Our target was a 2Fe-2S ferredoxin-type domain-containing protein from Zavarzinia: MAFRVKLPQFEVEIEVPRGMTILDAALDEDLDYPFFCRGGTCGRCKSVLVSGAVDLKPYAGFALTEREAAAGLILACRALPQADCEVTFLDAPATPG

Our starting binder was this nanobody, numbered sequentially along its chain: QVQLQESGGGLVQPGGSLRLSCAASGFTFGEYVMSWVRQAPGEGREWVSDISEDGDLTFYADSVKGRFTIARDNVKNTLYLLMDSLKSDDTAVYYCARRDVEIRGGTPTVYLHWGQGTQVTVSS

In silico complex, binder last:
Amino acid sequence: MAFRVKLPQFEVEIEVPRGMTILDAALDEDLDYPFFCRGGTCGRCKSVLVSGAVDLKPYAGFALTEREAAAGLILACRALPQADCEVTFLDAPATPG
Amino acid sequence: QVQLQESGGGLVQPGGSLRLSCAASGFTFGEYVMSWVRQAPGEGREWVSDISEDGDLTFYADSVKGRFTIARDNVKNTLYLLMDSLKSDDTAVYYCARRDVEIRGGTPTVYLHWGQGTQVTVSS
């Protein structure tokens, strides 16, 4: 099963297979999605979940704080879509923990 | 019933400024993250900015960062978008949206409830 993820900053909609993160799917499509660590520790892939649902794999609290998560922010490198989504990256600088 | 009514749009020259307002009713405004989203002619919608429930956290799309400011007044139940240094690319219908963010076991789900929209036109 796959979900459609709209990425307006790239003007595309990509298909994300079950079990694949939004970041990995974007990179498979050769999109220049911001990342550094790919492991949920740096925050570079921090993005707004504009609409939809994702399952977040484990990540570090300094990469995405509880308040940021409560506002609907996600880490694209940890986000597994559970519905069709729209996602917009923030291009946050990588921050050493 | 969730009701969101935008106002403050209009025609402005490049480099100009506008302040958009969104009057909210039918829900407890201060309990929700709010967004501005826009839709240019012939294009899909584009997320512009979010503001947390208490206003302490704000987020902006790269295309508007440094030019737009989101704000809220939880006493007046009003969301604002202050737009400076407007460009022709900012021409769009601007929508206020309530973000329903549900987190269950670290799993966010986001739904949007849209307003009616207000037209902003930037032309020389």

Every structure and binding outcome here was predicted rather than measured.

The first mutant carried I103L, in CDR3, where the isoleucine only grazed the target's A69 and A70. It was predicted to bind about as well as the start. Leucine settled against A69, apparently to little benefit, and the starting sequence remained our working design.

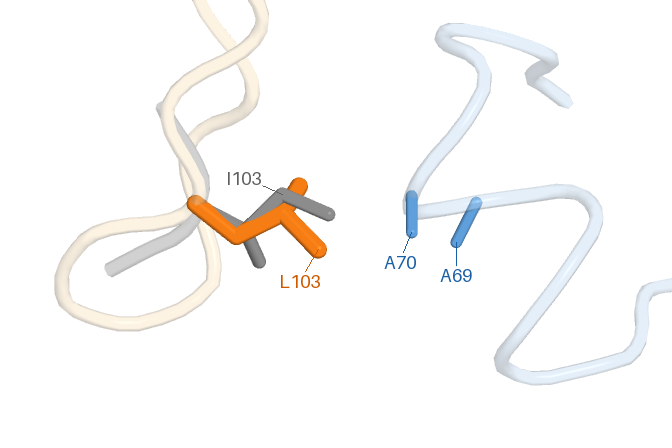
I103L beside target A69 and A70, with the old side chain gray, the new one orange and target residues blue. In every panel, a dashed line is a polar contact in that particular model; the discussion ignores those that don't recur across predictions.

Next came F59W in CDR2, with R99P and V101I in CDR3. F59 had rested on target L73 and L90, R99 had hydrogen-bonded to the backbone of L49 and A71, and V101 had touched A71 and G72. The modelled complex seemed far more loosely bound, and we moved on without these mutations. No reliable pose emerged to explain the loss, although proline cannot donate arginine's hydrogen bonds.

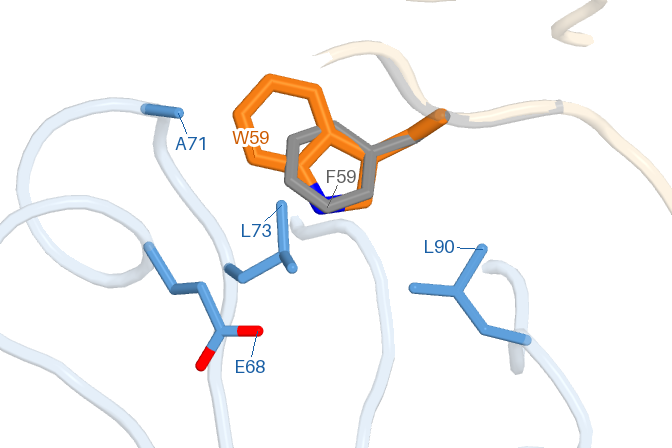
F59W, overlaid on the earlier pose, near target L73 and L90.

P108V changed a CDR3 proline that lay against target V54 and L56 and paired with V54's backbone. The predicted effect was strongly favorable, and this became the working design. Valine kept the pairing and packed against L49 and L56, while binder G106 gained a backbone hydrogen bond to L56. Removing proline probably let the loop lie better along the target's strand.

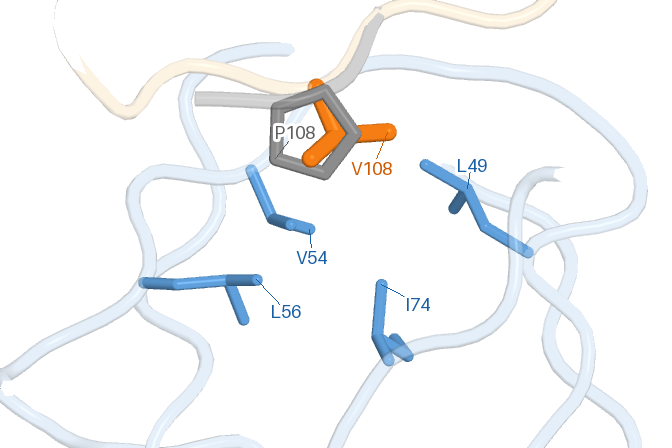
P108V among target L49, V54 and L56.

Nearby, V110I lengthened a side chain touching target L49, V50 and S51. This mutant was predicted to associate less readily than the working design and was set aside. Isoleucine preserved the backbone pairing with target G52 but lost the V50 contact, perhaps fitting less comfortably in this version of the loop.

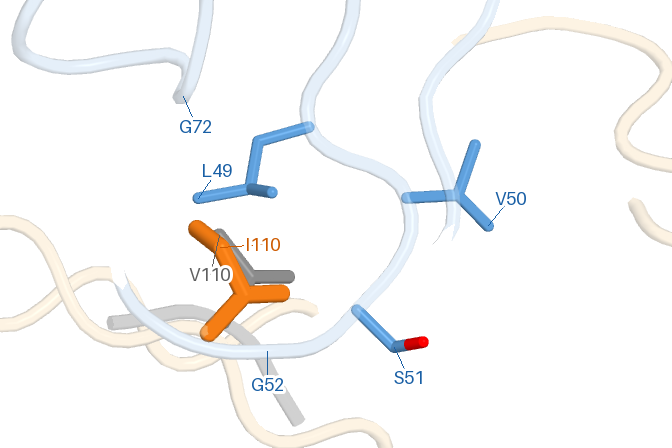
V110I beside target L49, V50, S51 and G52.

Then S52Q, at a CDR2 serine that brushed target R67, came with V108K, at the valine packed against L49 and L56. Modeling suggested a large loss of affinity, so neither stayed. Glutamine hydrogen-bonded to R67 and lysine to the backbone of target A69 and L73, but binder G106 lost its bond to L56. Placing a charge in a hydrophobic spot may have outweighed the new bonds.

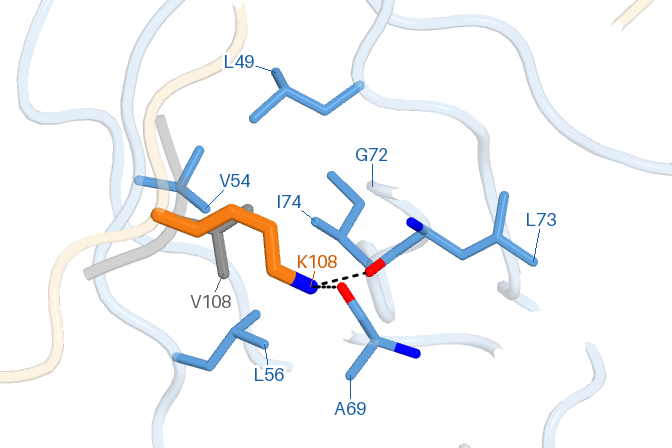
V108K among target L49, L56, A69 and L73.

R99F replaced the arginine that now hydrogen-bonded to the target backbone at L49, V50 and A71. The binder was expected to hold on far more loosely, and arginine stayed. Phenylalanine merely leaned on V50, suggesting that this position needed a hydrogen-bond donor.

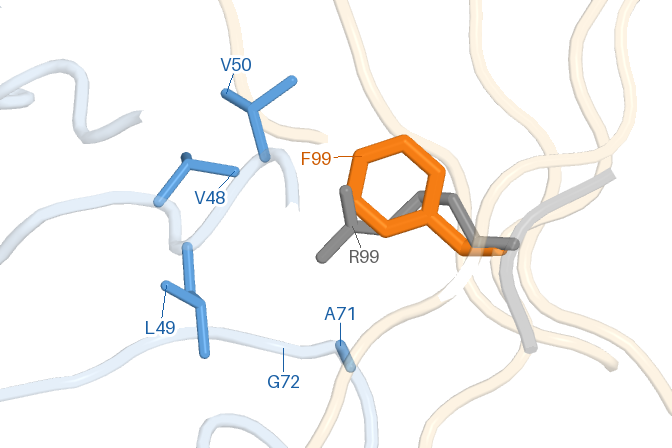
R99F near target L49, V50 and A71.

L112I altered a CDR3 leucine resting on target V50. Against the working design, it was predicted to give a much poorer binder and was dropped. No dependable pose was found, leaving the cost of so small a change unexplained.

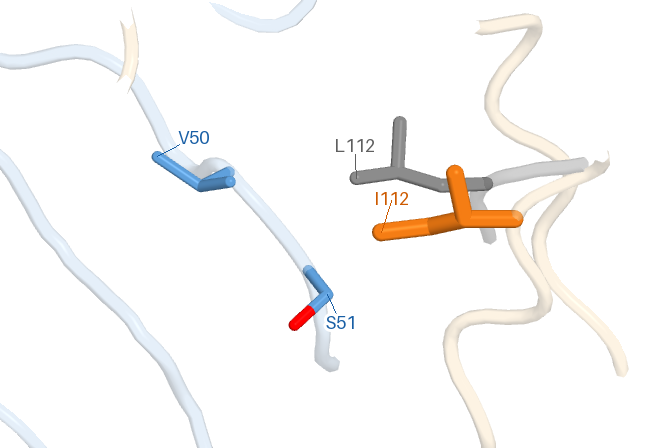
L112I, overlaid on the earlier pose, beside target V50 and S51.

Another mutant changed that same leucine, L112Y, alongside T107H, where threonine had skimmed target V54 and D55. The computed complex seemed more tightly bound, and both entered the working design. Histidine hydrogen-bonded to D55 and touched Q82, while tyrosine kept the V50 packing and bonded to its backbone. Elsewhere, binder D62 and R99 gained bonds to target Q9 and G72 respectively, and binder W47 left L90. Either mutation's polar contacts could have helped.

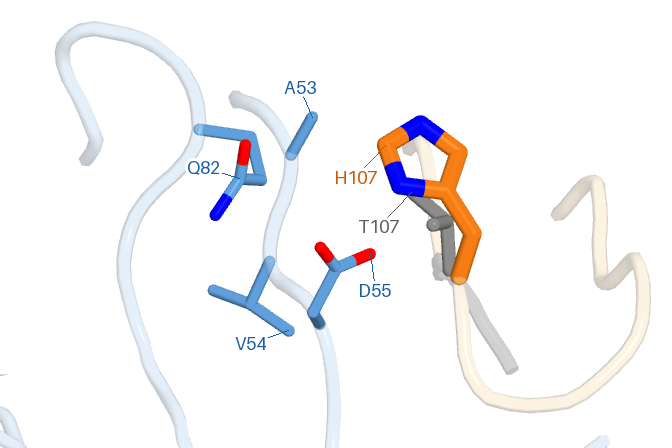
T107H near target D55 and Q82.

V108G, T109E and V110T together rewrote the CDR3 stretch covering target L49, S51, A53 and L56. Their predicted effect was severely detrimental, and none was kept. There was no trustworthy pose, but a more flexible, more polar stretch would plausibly suit this largely hydrophobic surface poorly.

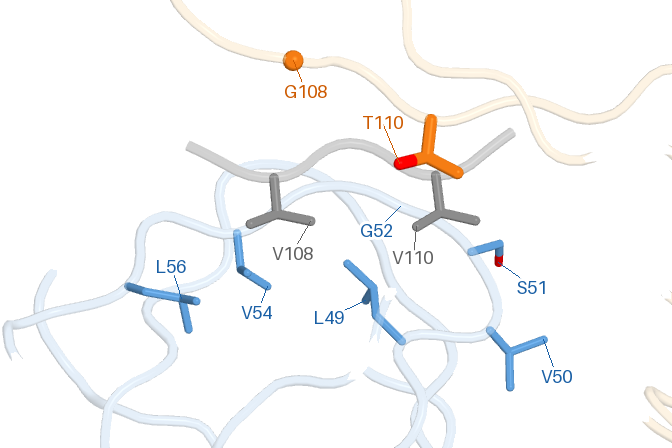
V108G and V110T, overlaid on the earlier pose, near target L49, S51 and L56.

V101I then appeared alone, where valine contacted target A70, A71 and G72. The mutant was predicted to associate far less readily, so valine remained. Isoleucine kept A71 and G72 but lost A70. There may have been little room for extra bulk at this helix end.

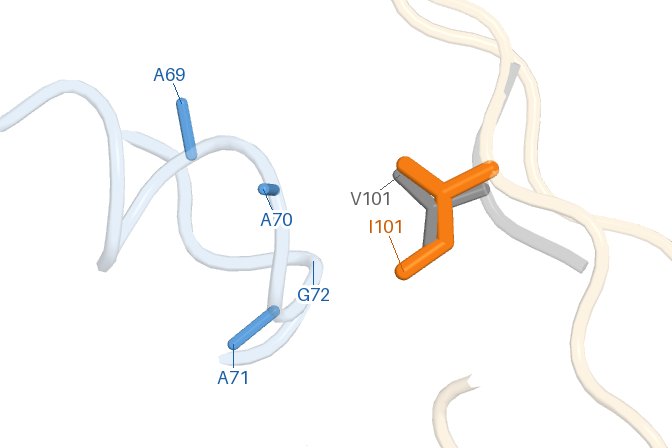
V101I against target A70, A71 and G72.

G106N was paired with V110I. The glycine had bonded to target L56 through its backbone, and the valine now touched L49 and S51. Modeling suggested that the binder gained affinity, and both were carried forward. Asparagine added a hydrogen bond to L56's backbone, while isoleucine matched valine's contacts. Binder F59 also gained target V48, and binder V108 lost L49. The added bond may have helped, but G106N was never tried alone, and the loop had changed since the earlier V110I.

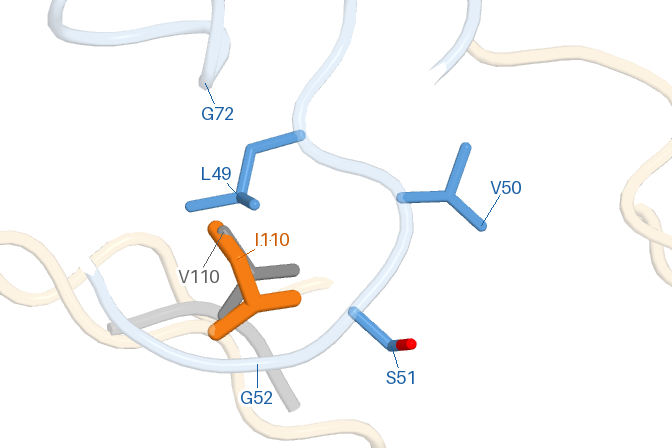
V110I beside target L49, S51 and G52.

D54Q and Y112W changed a CDR2 aspartate salt-bridged to target R67 and the tyrosine on target V50. The binder was expected to hold on more loosely than the working design, and we kept neither. Tryptophan reproduced tyrosine's contacts and binder V33 gained target A71, but glutamine offered R67 only a hydrogen bond. Losing the charge pair was a plausible cause, though tryptophan's bulk could also have mattered.

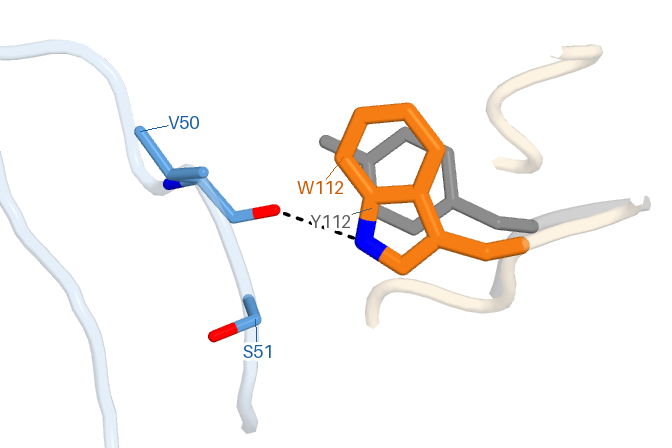
Y112W beside target V50 and S51.

D56E lengthened the other CDR2 aspartate bridging to target R67. It was predicted to leave binding essentially unchanged and was not adopted. Glutamate scarcely reached R67, so this particular salt bridge seemed dispensable.

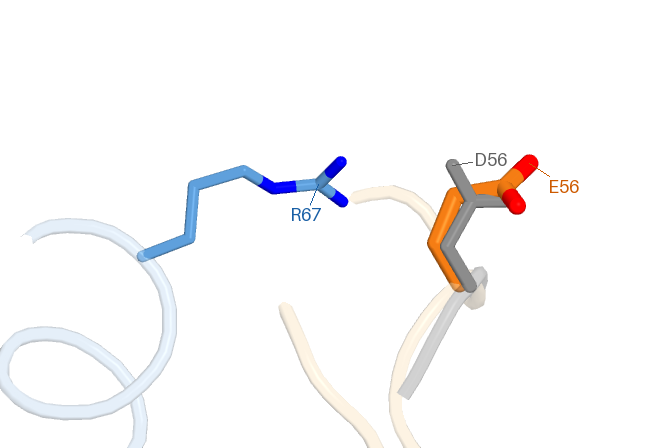
D56E beside target R67.

R99K, I103R and H107R arrived together in CDR3. R99 had bonded to the target backbone at L49, V50, A71 and G72, I103 had rested on A69, and H107 had engaged D55 and Q82. The modelled complex seemed more tightly bound, and all three joined the working design. Lysine kept only the L49 bond, but R103 formed a salt bridge with target E66 while packing on A69 and A70. R107 bridged to D55 and hydrogen-bonded to Q82. Matching those acidic residues probably helped, though no mutation was isolated.

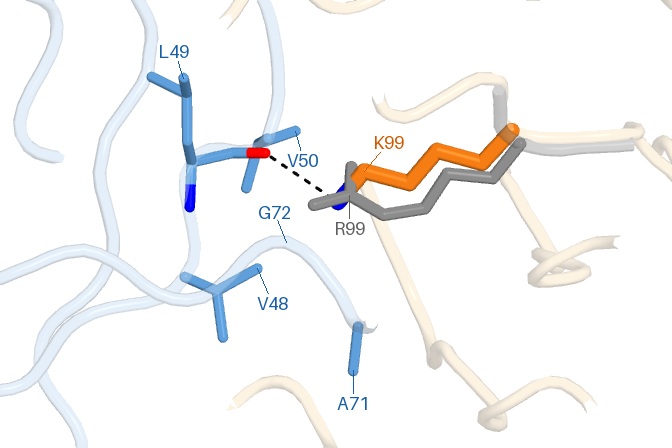
R99K near target L49, V50, A71 and G72.

Back in CDR2, E53R changed a glutamate hardly touching target A70, and F59S removed a ring lying on V48, L73 and L90. The predicted effect was neutral, and the working design stood. Both new residues made only glancing contacts. Why losing the ring's packing cost so little was unclear.

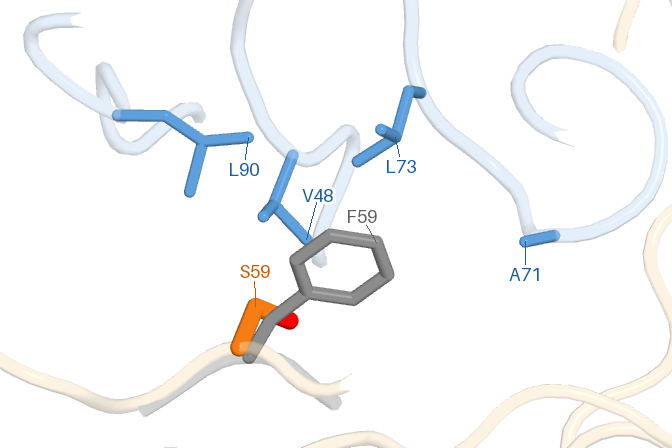
F59S near target V48, L73 and L90.

I110Y and Y112H replaced the isoleucine on target L49 and S51 and the tyrosine on V50. This mutant was predicted to associate much less readily and was discarded. Y110 lost S51, H112 barely reached V50, and binder V108 slipped off L49, a contact it had regained. Together, the mutations probably spoiled the fit along the strand.

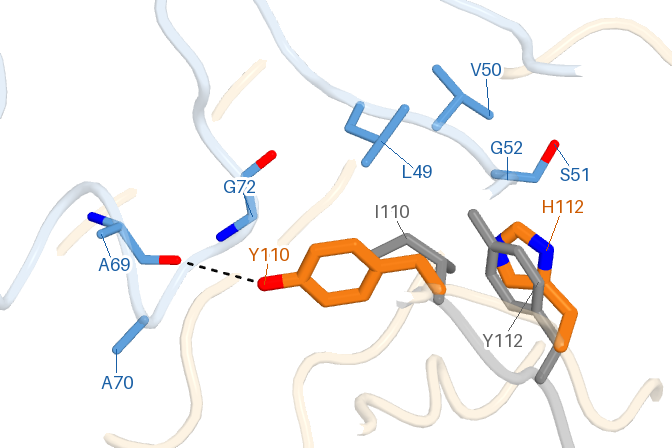
I110Y and Y112H beside target L49, V50 and S51.

The best design overall, predicted to bind far better than the start, thus carried R99K, I103R, G106N, T107R, P108V, V110I and L112Y: QVQLQESGGGLVQPGGSLRLSCAASGFTFGEYVMSWVRQAPGEGREWVSDISEDGDLTFYADSVKGRFTIARDNVKNTLYLLMDSLKSDDTAVYYCARKDVERRGNRVTIYYHWGQGTQVTVSS

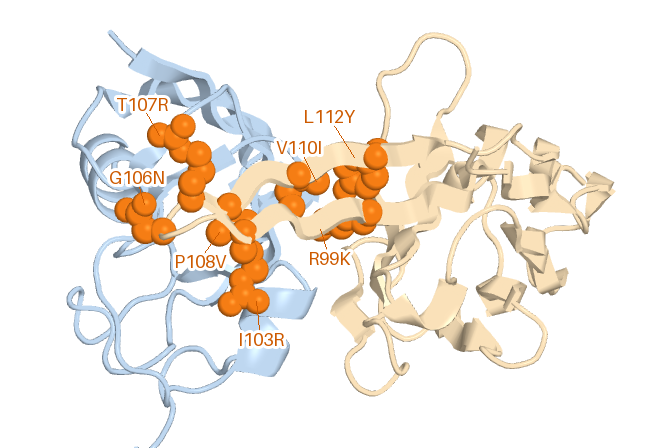
The final complex, with the target pale blue, the binder pale orange and the changed side chains as orange spheres.

So what did this target want? The predictions favored a CDR3 that paired its backbone with target G52, V54 and L56, with valine at 108, the clearest single gain, and valine or isoleucine at 110. They favored a positively charged hydrogen-bond donor at 99 and a compact valine at 101. In combinations, they also favored asparagine at 106, tyrosine at 112, and arginines at 103 and 107 facing target E66 and D55.

Outside CDR3, binder W47 lay on target V48, V50 and T88, and an aspartate at 54 facing target R67 seemed worth keeping, while binder positions 53, 56 and 59 looked more tolerant. The things to avoid were phenylalanine at 99 and isoleucine at 101 or 112 and, less certainly because they came with other mutations, proline at 99, lysine or glycine at 108, threonine or tyrosine at 110, and histidine at 112.